# Side-chain swaps in a minibinder against an Arthrobacter transcriptional regulator

The starting design is a 65-residue, three-helix minibinder that rests its first and third helices against a helix-turn-helix transcriptional regulator from Arthrobacter. All structures and binding outcomes here are computed, not measured.

Target sequence: MASLRRGAITPKTNIKTPTDIGAIIRARRQDRALSQQALADRAGVSRKFLIDLEAGHERAELGKTLAILAALGLSLEATDPIPRGRDYDPARRDYAQTFTELLANRDFEFAIKMLADYATASLKAGKPLLQRSPRLKDPHWSAALAGITNYTAHRLGQPAPSWTRRIKPLDTAWMPSPTGTSENP

Starting binder: GLSEEEELQLLKMIFNFFSAMGEADDETRKKILKAMSDEFEKLSPEQKEKVEKEFNEFVEKILNQ

Computed backbone of the complex, before any changes:
Amino acid sequence: MASLRRGAITPKTNIKTPTDIGAIIRARRQDRALSQQALADRAGVSRKFLIDLEAGHERAELGKTLAILAALGLSLEATDPIPRGRDYDPARRDYAQTFTELLANRDFEFAIKMLADYATASLKAGKPLLQRSPRLKDPHWSAALAGITNYTAHRLGQPAPSWTRRIKPLDTAWMPSPTGTSENP
Amino acid sequence: GLSEEEELQLLKMIFNFFSAMGEADDETRKKILKAMSDEFEKLSPEQKEKVEKEFNEFVEKILNQ
Repeated sequence: MASLRRGAITPKTNIKTPTDIGAIIRARRQDRALSQQALADRAGVSRKFLIDLEAGHERAELGKTLAILAALGLSLEATDPIPRGRDYDPARRDYAQTFTELLANRDFEFAIKMLADYATASLKAGKPLLQRSPRLKDPHWSAALAGITNYTAHRLGQPAPSWTRRIKPLDTAWMPSPTGTSENP
Repeated sequence: GLSEEEELQLLKMIFNFFSAMGEADDETRKKILKAMSDEFEKLSPEQKEKVEKEFNEFVEKILNQ
């Protein structure tokens, strides 16, 4: 036997743009061997609406979009794309991406709280969770993350990850920015 | 919440404090803590109260792990 073909695959894909949801709908419809007309009929929408939705039209009506997803047996899960201290698994969080997104959105209050979450998660995991440079563009946040990472390694009796040693201004070398990113895009 | 200046000062304090706590060299640790104190003393009394409150909450959460 060369291979087994399993039943329908239900991939989990992040939806960030109208094009993303259009592509998911088209792929699922084709997997189920449905024409656009057949799916539109099942969802109670016009064929034109479905064609536009699959093409990534930005003004798609939410109610009709949800009806199409339901007709395809797809579930939609709302997730926080920027972790805000909710019941996510802190040990599995992508901290480099999380800080990148928080800083890009100028959510500095939450980014400070996320520094604490990162530290506590690293201590609980028994190792600094950023083993590689987060490659942040903001030097103040890079320094803050390096300091926190060095502290967690020290407290755990471990050598700090090498990237932290390259970011250690001593005195008042910290370059001030009122919110850390406004002048350093 | 904190103003942009107060947020910057909080971030500087966090950086300096945790850098000092990871530093084994006493002389370097003292320089780091002095830099932290010098920046903090530039704040008005009202700003000091706000920033110190947030800093203590931040540090306490981490040190109590």

Residues numbered above 100 belong to the target, and all others named here to the binder. Along helix 1, L10 and I14 meet I112; L11, K12 and F15 gather around W174; and F18 and M21 reach Y151. On helix 3, F58 sits among I112, L115, A116 and I148, K61 forms a salt bridge with D117, and I62 lies against A116, A119 and Y151. Each mutant is built on the best design so far, the incumbent.

1. F58→Y + L63→Y + Q65→E is likely a large setback. The mutant has no reliable predicted placement, so its contacts are unknown. Tyrosine would bring a hydroxyl into the nonpolar surroundings of F58, where burial is costly without a hydrogen-bond partner. The extra bulk at position 63, near Y151 and R155, or the new charge at 65, beside T120 and L123, could also contribute.

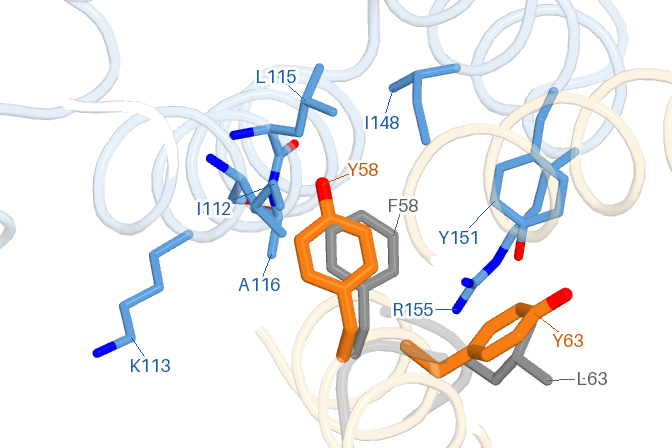
F58→Y and L63→Y are overlaid on the earlier pose near I112, L115, I148 and Y151, with old side chains gray, new ones orange and target residues blue. Throughout, dashed lines are the polar contacts of just the one model drawn; the text follows the consensus of the predictions, so the two can differ.

2. Checked in silico, L10→Y + L11→Y + I32→V looks like a severe downgrade. L10 originally touches I112, while L11 nestles among H140, W141, A144 and W174; I32 has no lasting contact. No dependable binding mode emerges, perhaps because two aromatic rings crowd space that held leucines.

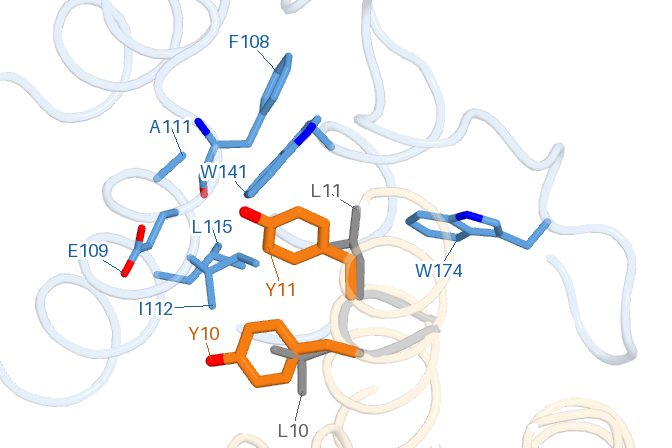
L11→Y and L10→Y are overlaid on the earlier pose near F108, I112, W141 and W174.

3. The predicted outcome of E7→D + F58→Y + L63→M is a heavy loss of target engagement. E7 only grazes F108, and L63 only brushes Y151 and R155. The mutant cannot be placed with confidence, but suspicion falls on F58→Y, which is shared with mutant 1 and alters a well-packed position.

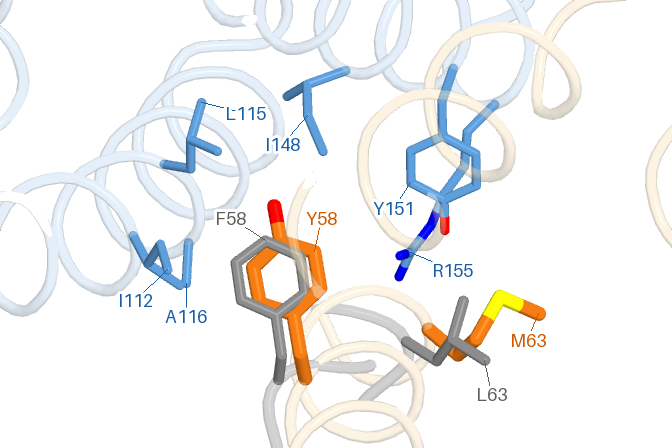
F58→Y and L63→M are overlaid on the earlier pose beside L115, A116, I148 and Y151.

4. The L10→N + L11→A + A35→F mutant is predicted to bind far less avidly than the incumbent. Its pose is uncertain. Asparagine would set a polar amide against I112, and alanine would withdraw much of the side chain lying by W141 and A144. A35 has no steady target contact, though a ring there might disturb the binder's own packing.

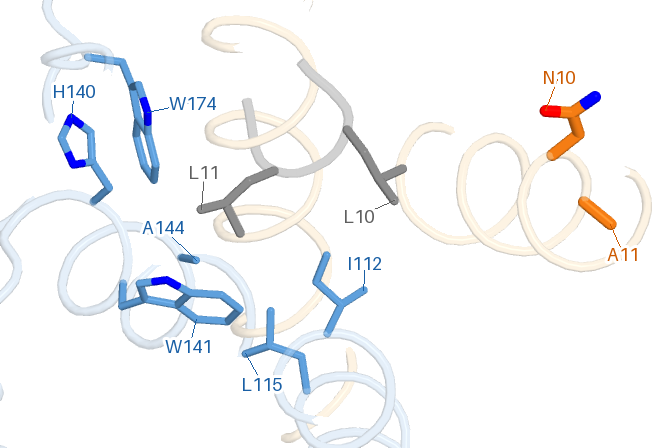
L11→A and L10→N are overlaid on the earlier pose near I112, H140, W141 and A144.

5. E7→Y + L8→K + K48→R is likely a large improvement, and becomes the incumbent. Where glutamate hardly reached F108, Y7 lies against F108 and I112 and hydrogen-bonds to the backbone of E109. K8 trades leucine's glancing contact with W174 for packing against H140. K12 also gains H140, and I14 gains I148, while position 48 stays off the interface. A ring that covers nonpolar surface and offers a hydroxyl plausibly explains the gain, although no swap is tested alone.

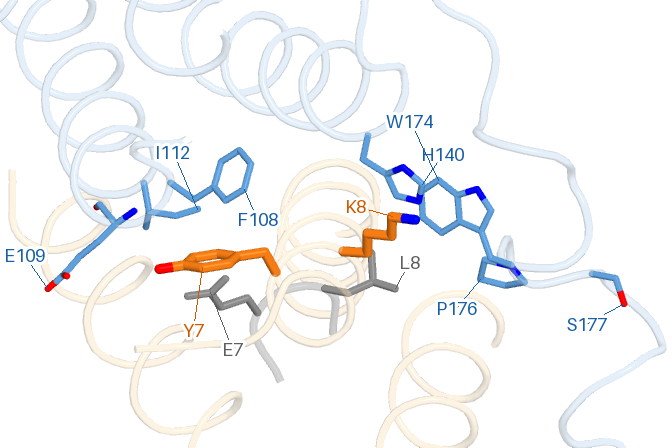
E7→Y and L8→K are shown with F108, E109, I112, H140 and W174.

6. Modelled in the complex, L11→A + G22→V + E41→N looks like an upgrade, and is carried forward. G22 scarcely met H154, whereas valine supplies a branched side chain that rests on N150, Y151 and H154. A11 keeps H140 but gives up W141 and A144, and position 41 remains out of contact. The added packing may outweigh what is lost. Alanine at 11 is evidently tolerated here, so it need not have been the problem in mutant 4.

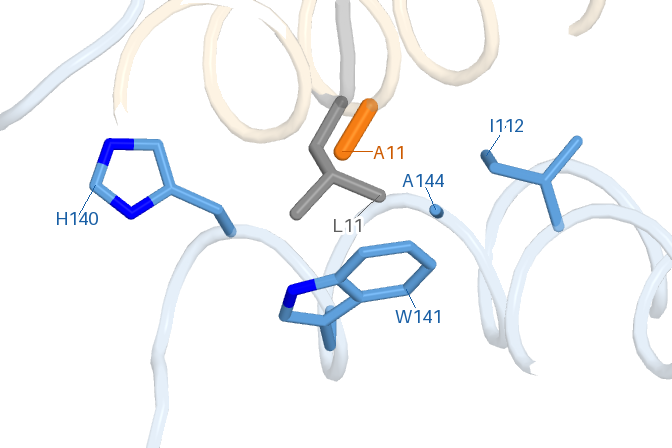
L11→A is shown with I112, H140, W141 and A144.

7. The computed effect of Y7→F + E39→V + F58→L on engagement is a steep loss. No trustworthy pose results. Position 7, against F108, E109 and I112, loses its hydroxyl, and leucine may underfill the space that F58 occupies among L115, A116 and I148. E39 has no stable contact to lose.

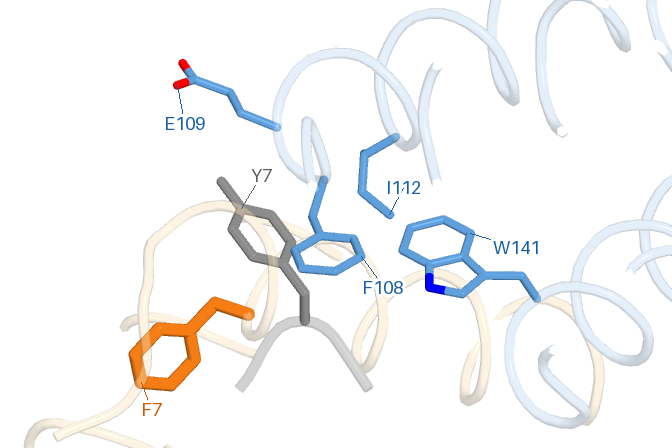
Y7→F is overlaid on the earlier pose beside F108, E109, I112 and W141.

8. The A11→G + V22→H + L63→K mutant is expected to bind much less avidly than the incumbent. Its placement is unresolved, leaving only chemical inference. Glycine removes the methyl group next to H140 and tends to loosen a helix. Histidine is larger and more polar than the valine against Y151 and H154, and K63 would bring positive charge near R155.

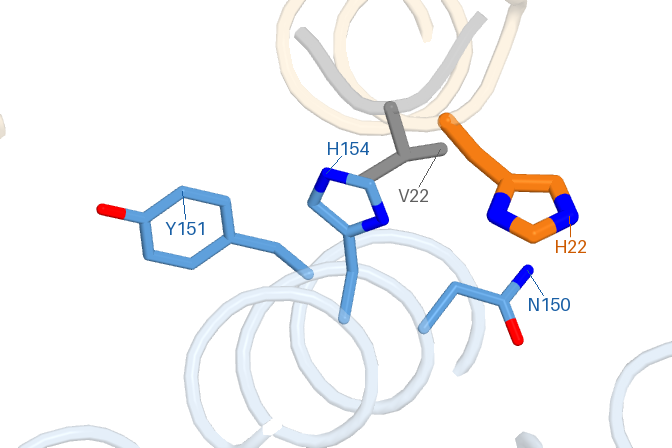
V22→H is overlaid on the earlier pose beside N150, Y151 and H154.

9. K8→L + A11→G + F15→I is likely a major setback. The binder shifts: L8 meets F108 instead of H140, G11 leaves H140 and merely skims I112 and W174, and I15 keeps W174 but exchanges A143 for A144. K12 also loses H140, and I14 loses L115. Helix 1 seems to have slipped from its seat around H140.

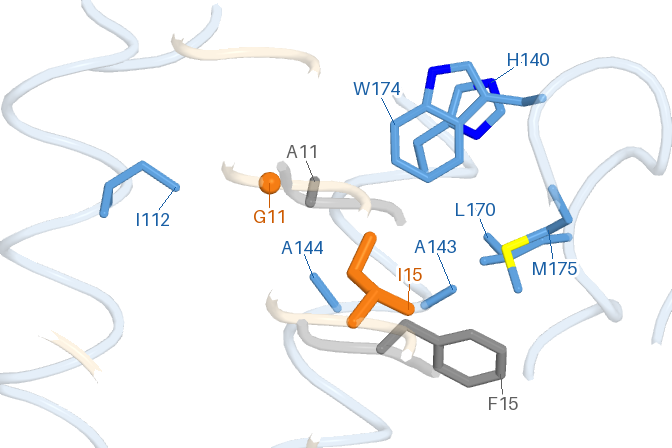
F15→I and A11→G are shown with I112, H140, A143, A144 and W174.

10. Assessed in silico, E39→D + I62→V looks like an upgrade, and takes over as incumbent. V62 retains isoleucine's contacts with A116, A119 and Y151 and its backbone hydrogen bond to R155, while position 39 stays clear of the target. These local contacts do not explain the gain, but an accompanying shift in pose may: A11 reaches W141 and F15 reaches the loop residues I167 and K168, although K12 leaves H140.

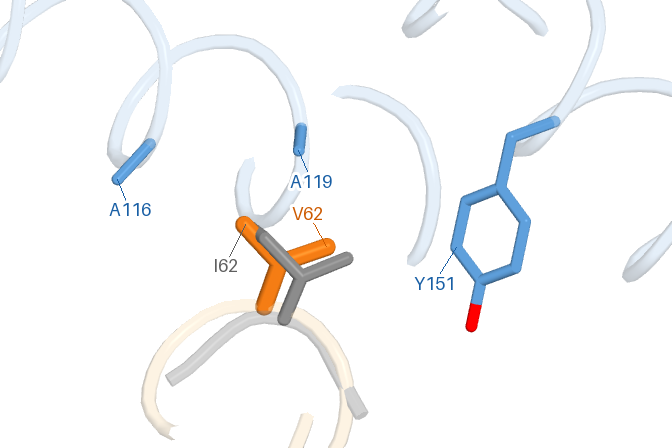
I62→V is shown with A116, A119 and Y151.

11. The predicted result of E4→L + L43→I + F58→Y is a large loss of engagement. L4 still touches F108 but cannot keep glutamate's salt bridge with R106, and position 43 loses a faint contact with P178. Y58 hydrogen-bonds to the backbone of L115 but surrenders I148. As the binder moves, F15 leaves I167 and K168, and S19 leaves P169. Every mutant carrying Y58 has fared badly, suggesting that this pocket prefers a plain ring even when a hydrogen bond is available.

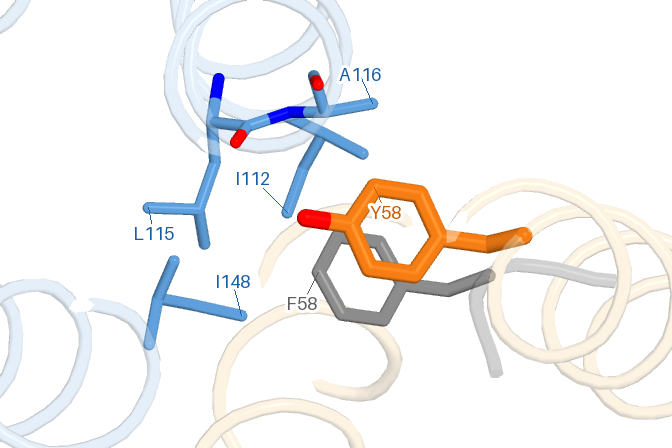
F58→Y is shown with I112, L115, A116 and I148.

12. The Y7→F + L10→M + F15→V mutant is predicted to bind far more weakly than the incumbent. F7 and M10 preserve their predecessors' packing partners. V15, however, reaches only A143 and A144, whereas phenylalanine spanned from A143 to I167, K168 and P169. The pose changes, separating A11 from W141, S19 from P169 and K31 from L170. A weakened hold on the target's loop is a plausible cause.

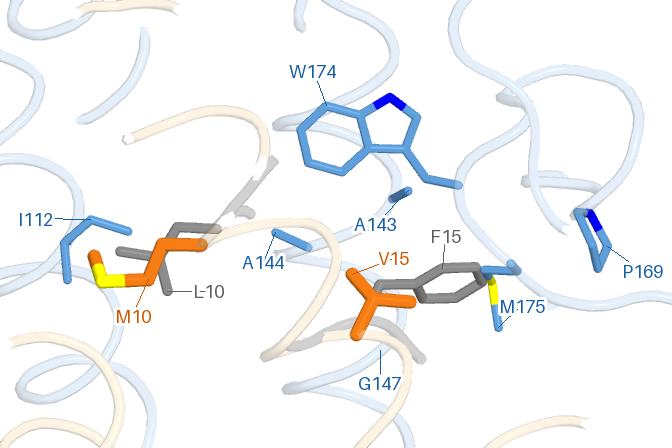
F15→V and L10→M are shown with I112, A143, A144 and P169.

13. K12→W + F15→L + V62→A is likely a serious setback. No convincing complex is found. Tryptophan adds bulk where K12 meets M175, leucine removes the ring lying against the loop, and alanine may leave a gap by A116, A119 and Y151. Their effects cannot be separated.

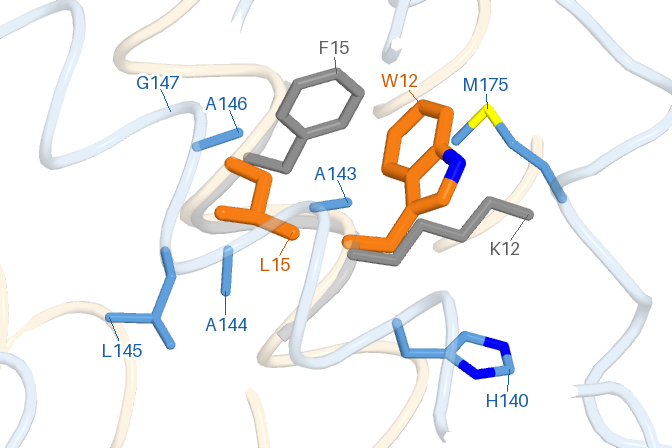
F15→L and K12→W are overlaid on the earlier pose near H140, A143, A144 and M175.

14. Checked computationally, Y7→K + F15→I looks like a sharp downgrade. The mutant has no well-defined pose. Helix 1 loses both the ring covering F108 and I112 and the ring reaching I167 through P169, and a flexible, charged lysine and a shorter, branched isoleucine probably cannot replace those flat surfaces.

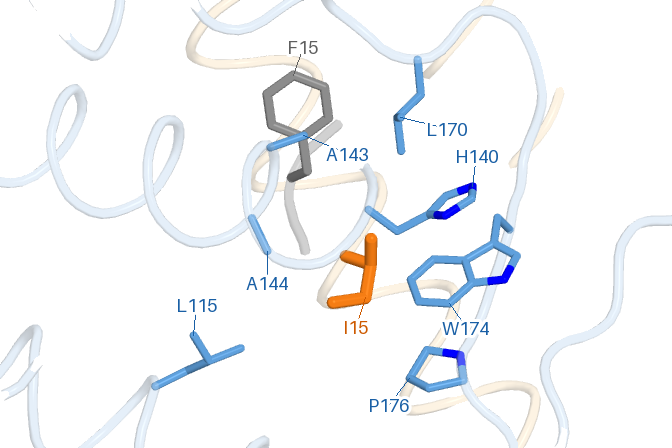
F15→I is shown with H140, A143, A144, L170 and W174.

15. The modelled outcome of I32→F + F58→Q + K61→Q is a large loss of engagement. None of the new side chains holds a steady contact. Position 32 releases P169 and L170, position 58 abandons its nonpolar pocket, and position 61 loses both A116 and the salt bridge with D117. In the shifted pose, I14 also parts from L115 and I148, and F15 from K168. Glutamine appears too polar for one role and lacks the charge for the other.

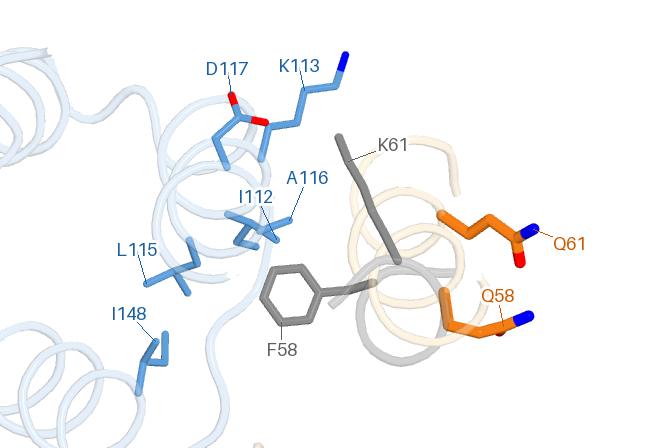
F58→Q and K61→Q are shown with L115, A116, D117 and I148.

The best design is mutant 10, which is predicted to bind far better than the start. It carries E7→Y + L8→K + L11→A + G22→V + E39→D + E41→N + K48→R + I62→V.

Final binder: GLSEEEYKQLAKMIFNFFSAMVEADDETRKKILKAMSDDFNKLSPEQREKVEKEFNEFVEKVLNQ

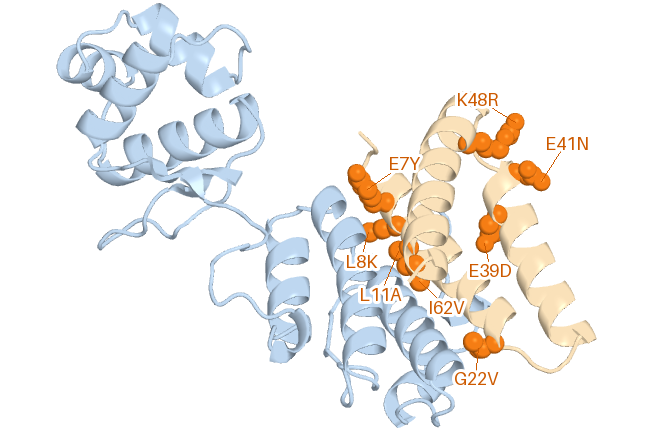
The final complex is shown with the target pale blue, the binder pale orange and side chains that differ from the start as orange spheres.

For this target, the predictions favor a largely nonpolar face on helices 1 and 3, built around aromatic side chains: Y7 against F108 and I112, F15 between A143 and the I167–P169 loop, and F58 among L115, A116 and I148. The unvaried I14 and F18 also cover I148. Compact residues suit the positions around them, with alanine at 11 and valine at 22 and 62. At the edges, K8 lies against H140, and E4 and K61 pair with R106 and D117.

Because the swaps come in groups, individual preferences remain inferences. The predictions most consistently disfavor mutants that replace F15 with an aliphatic residue, give position 58 a hydroxyl or take away its ring, or give up tyrosine at 7. They also argue against glycine at 11 and against removing either salt bridge.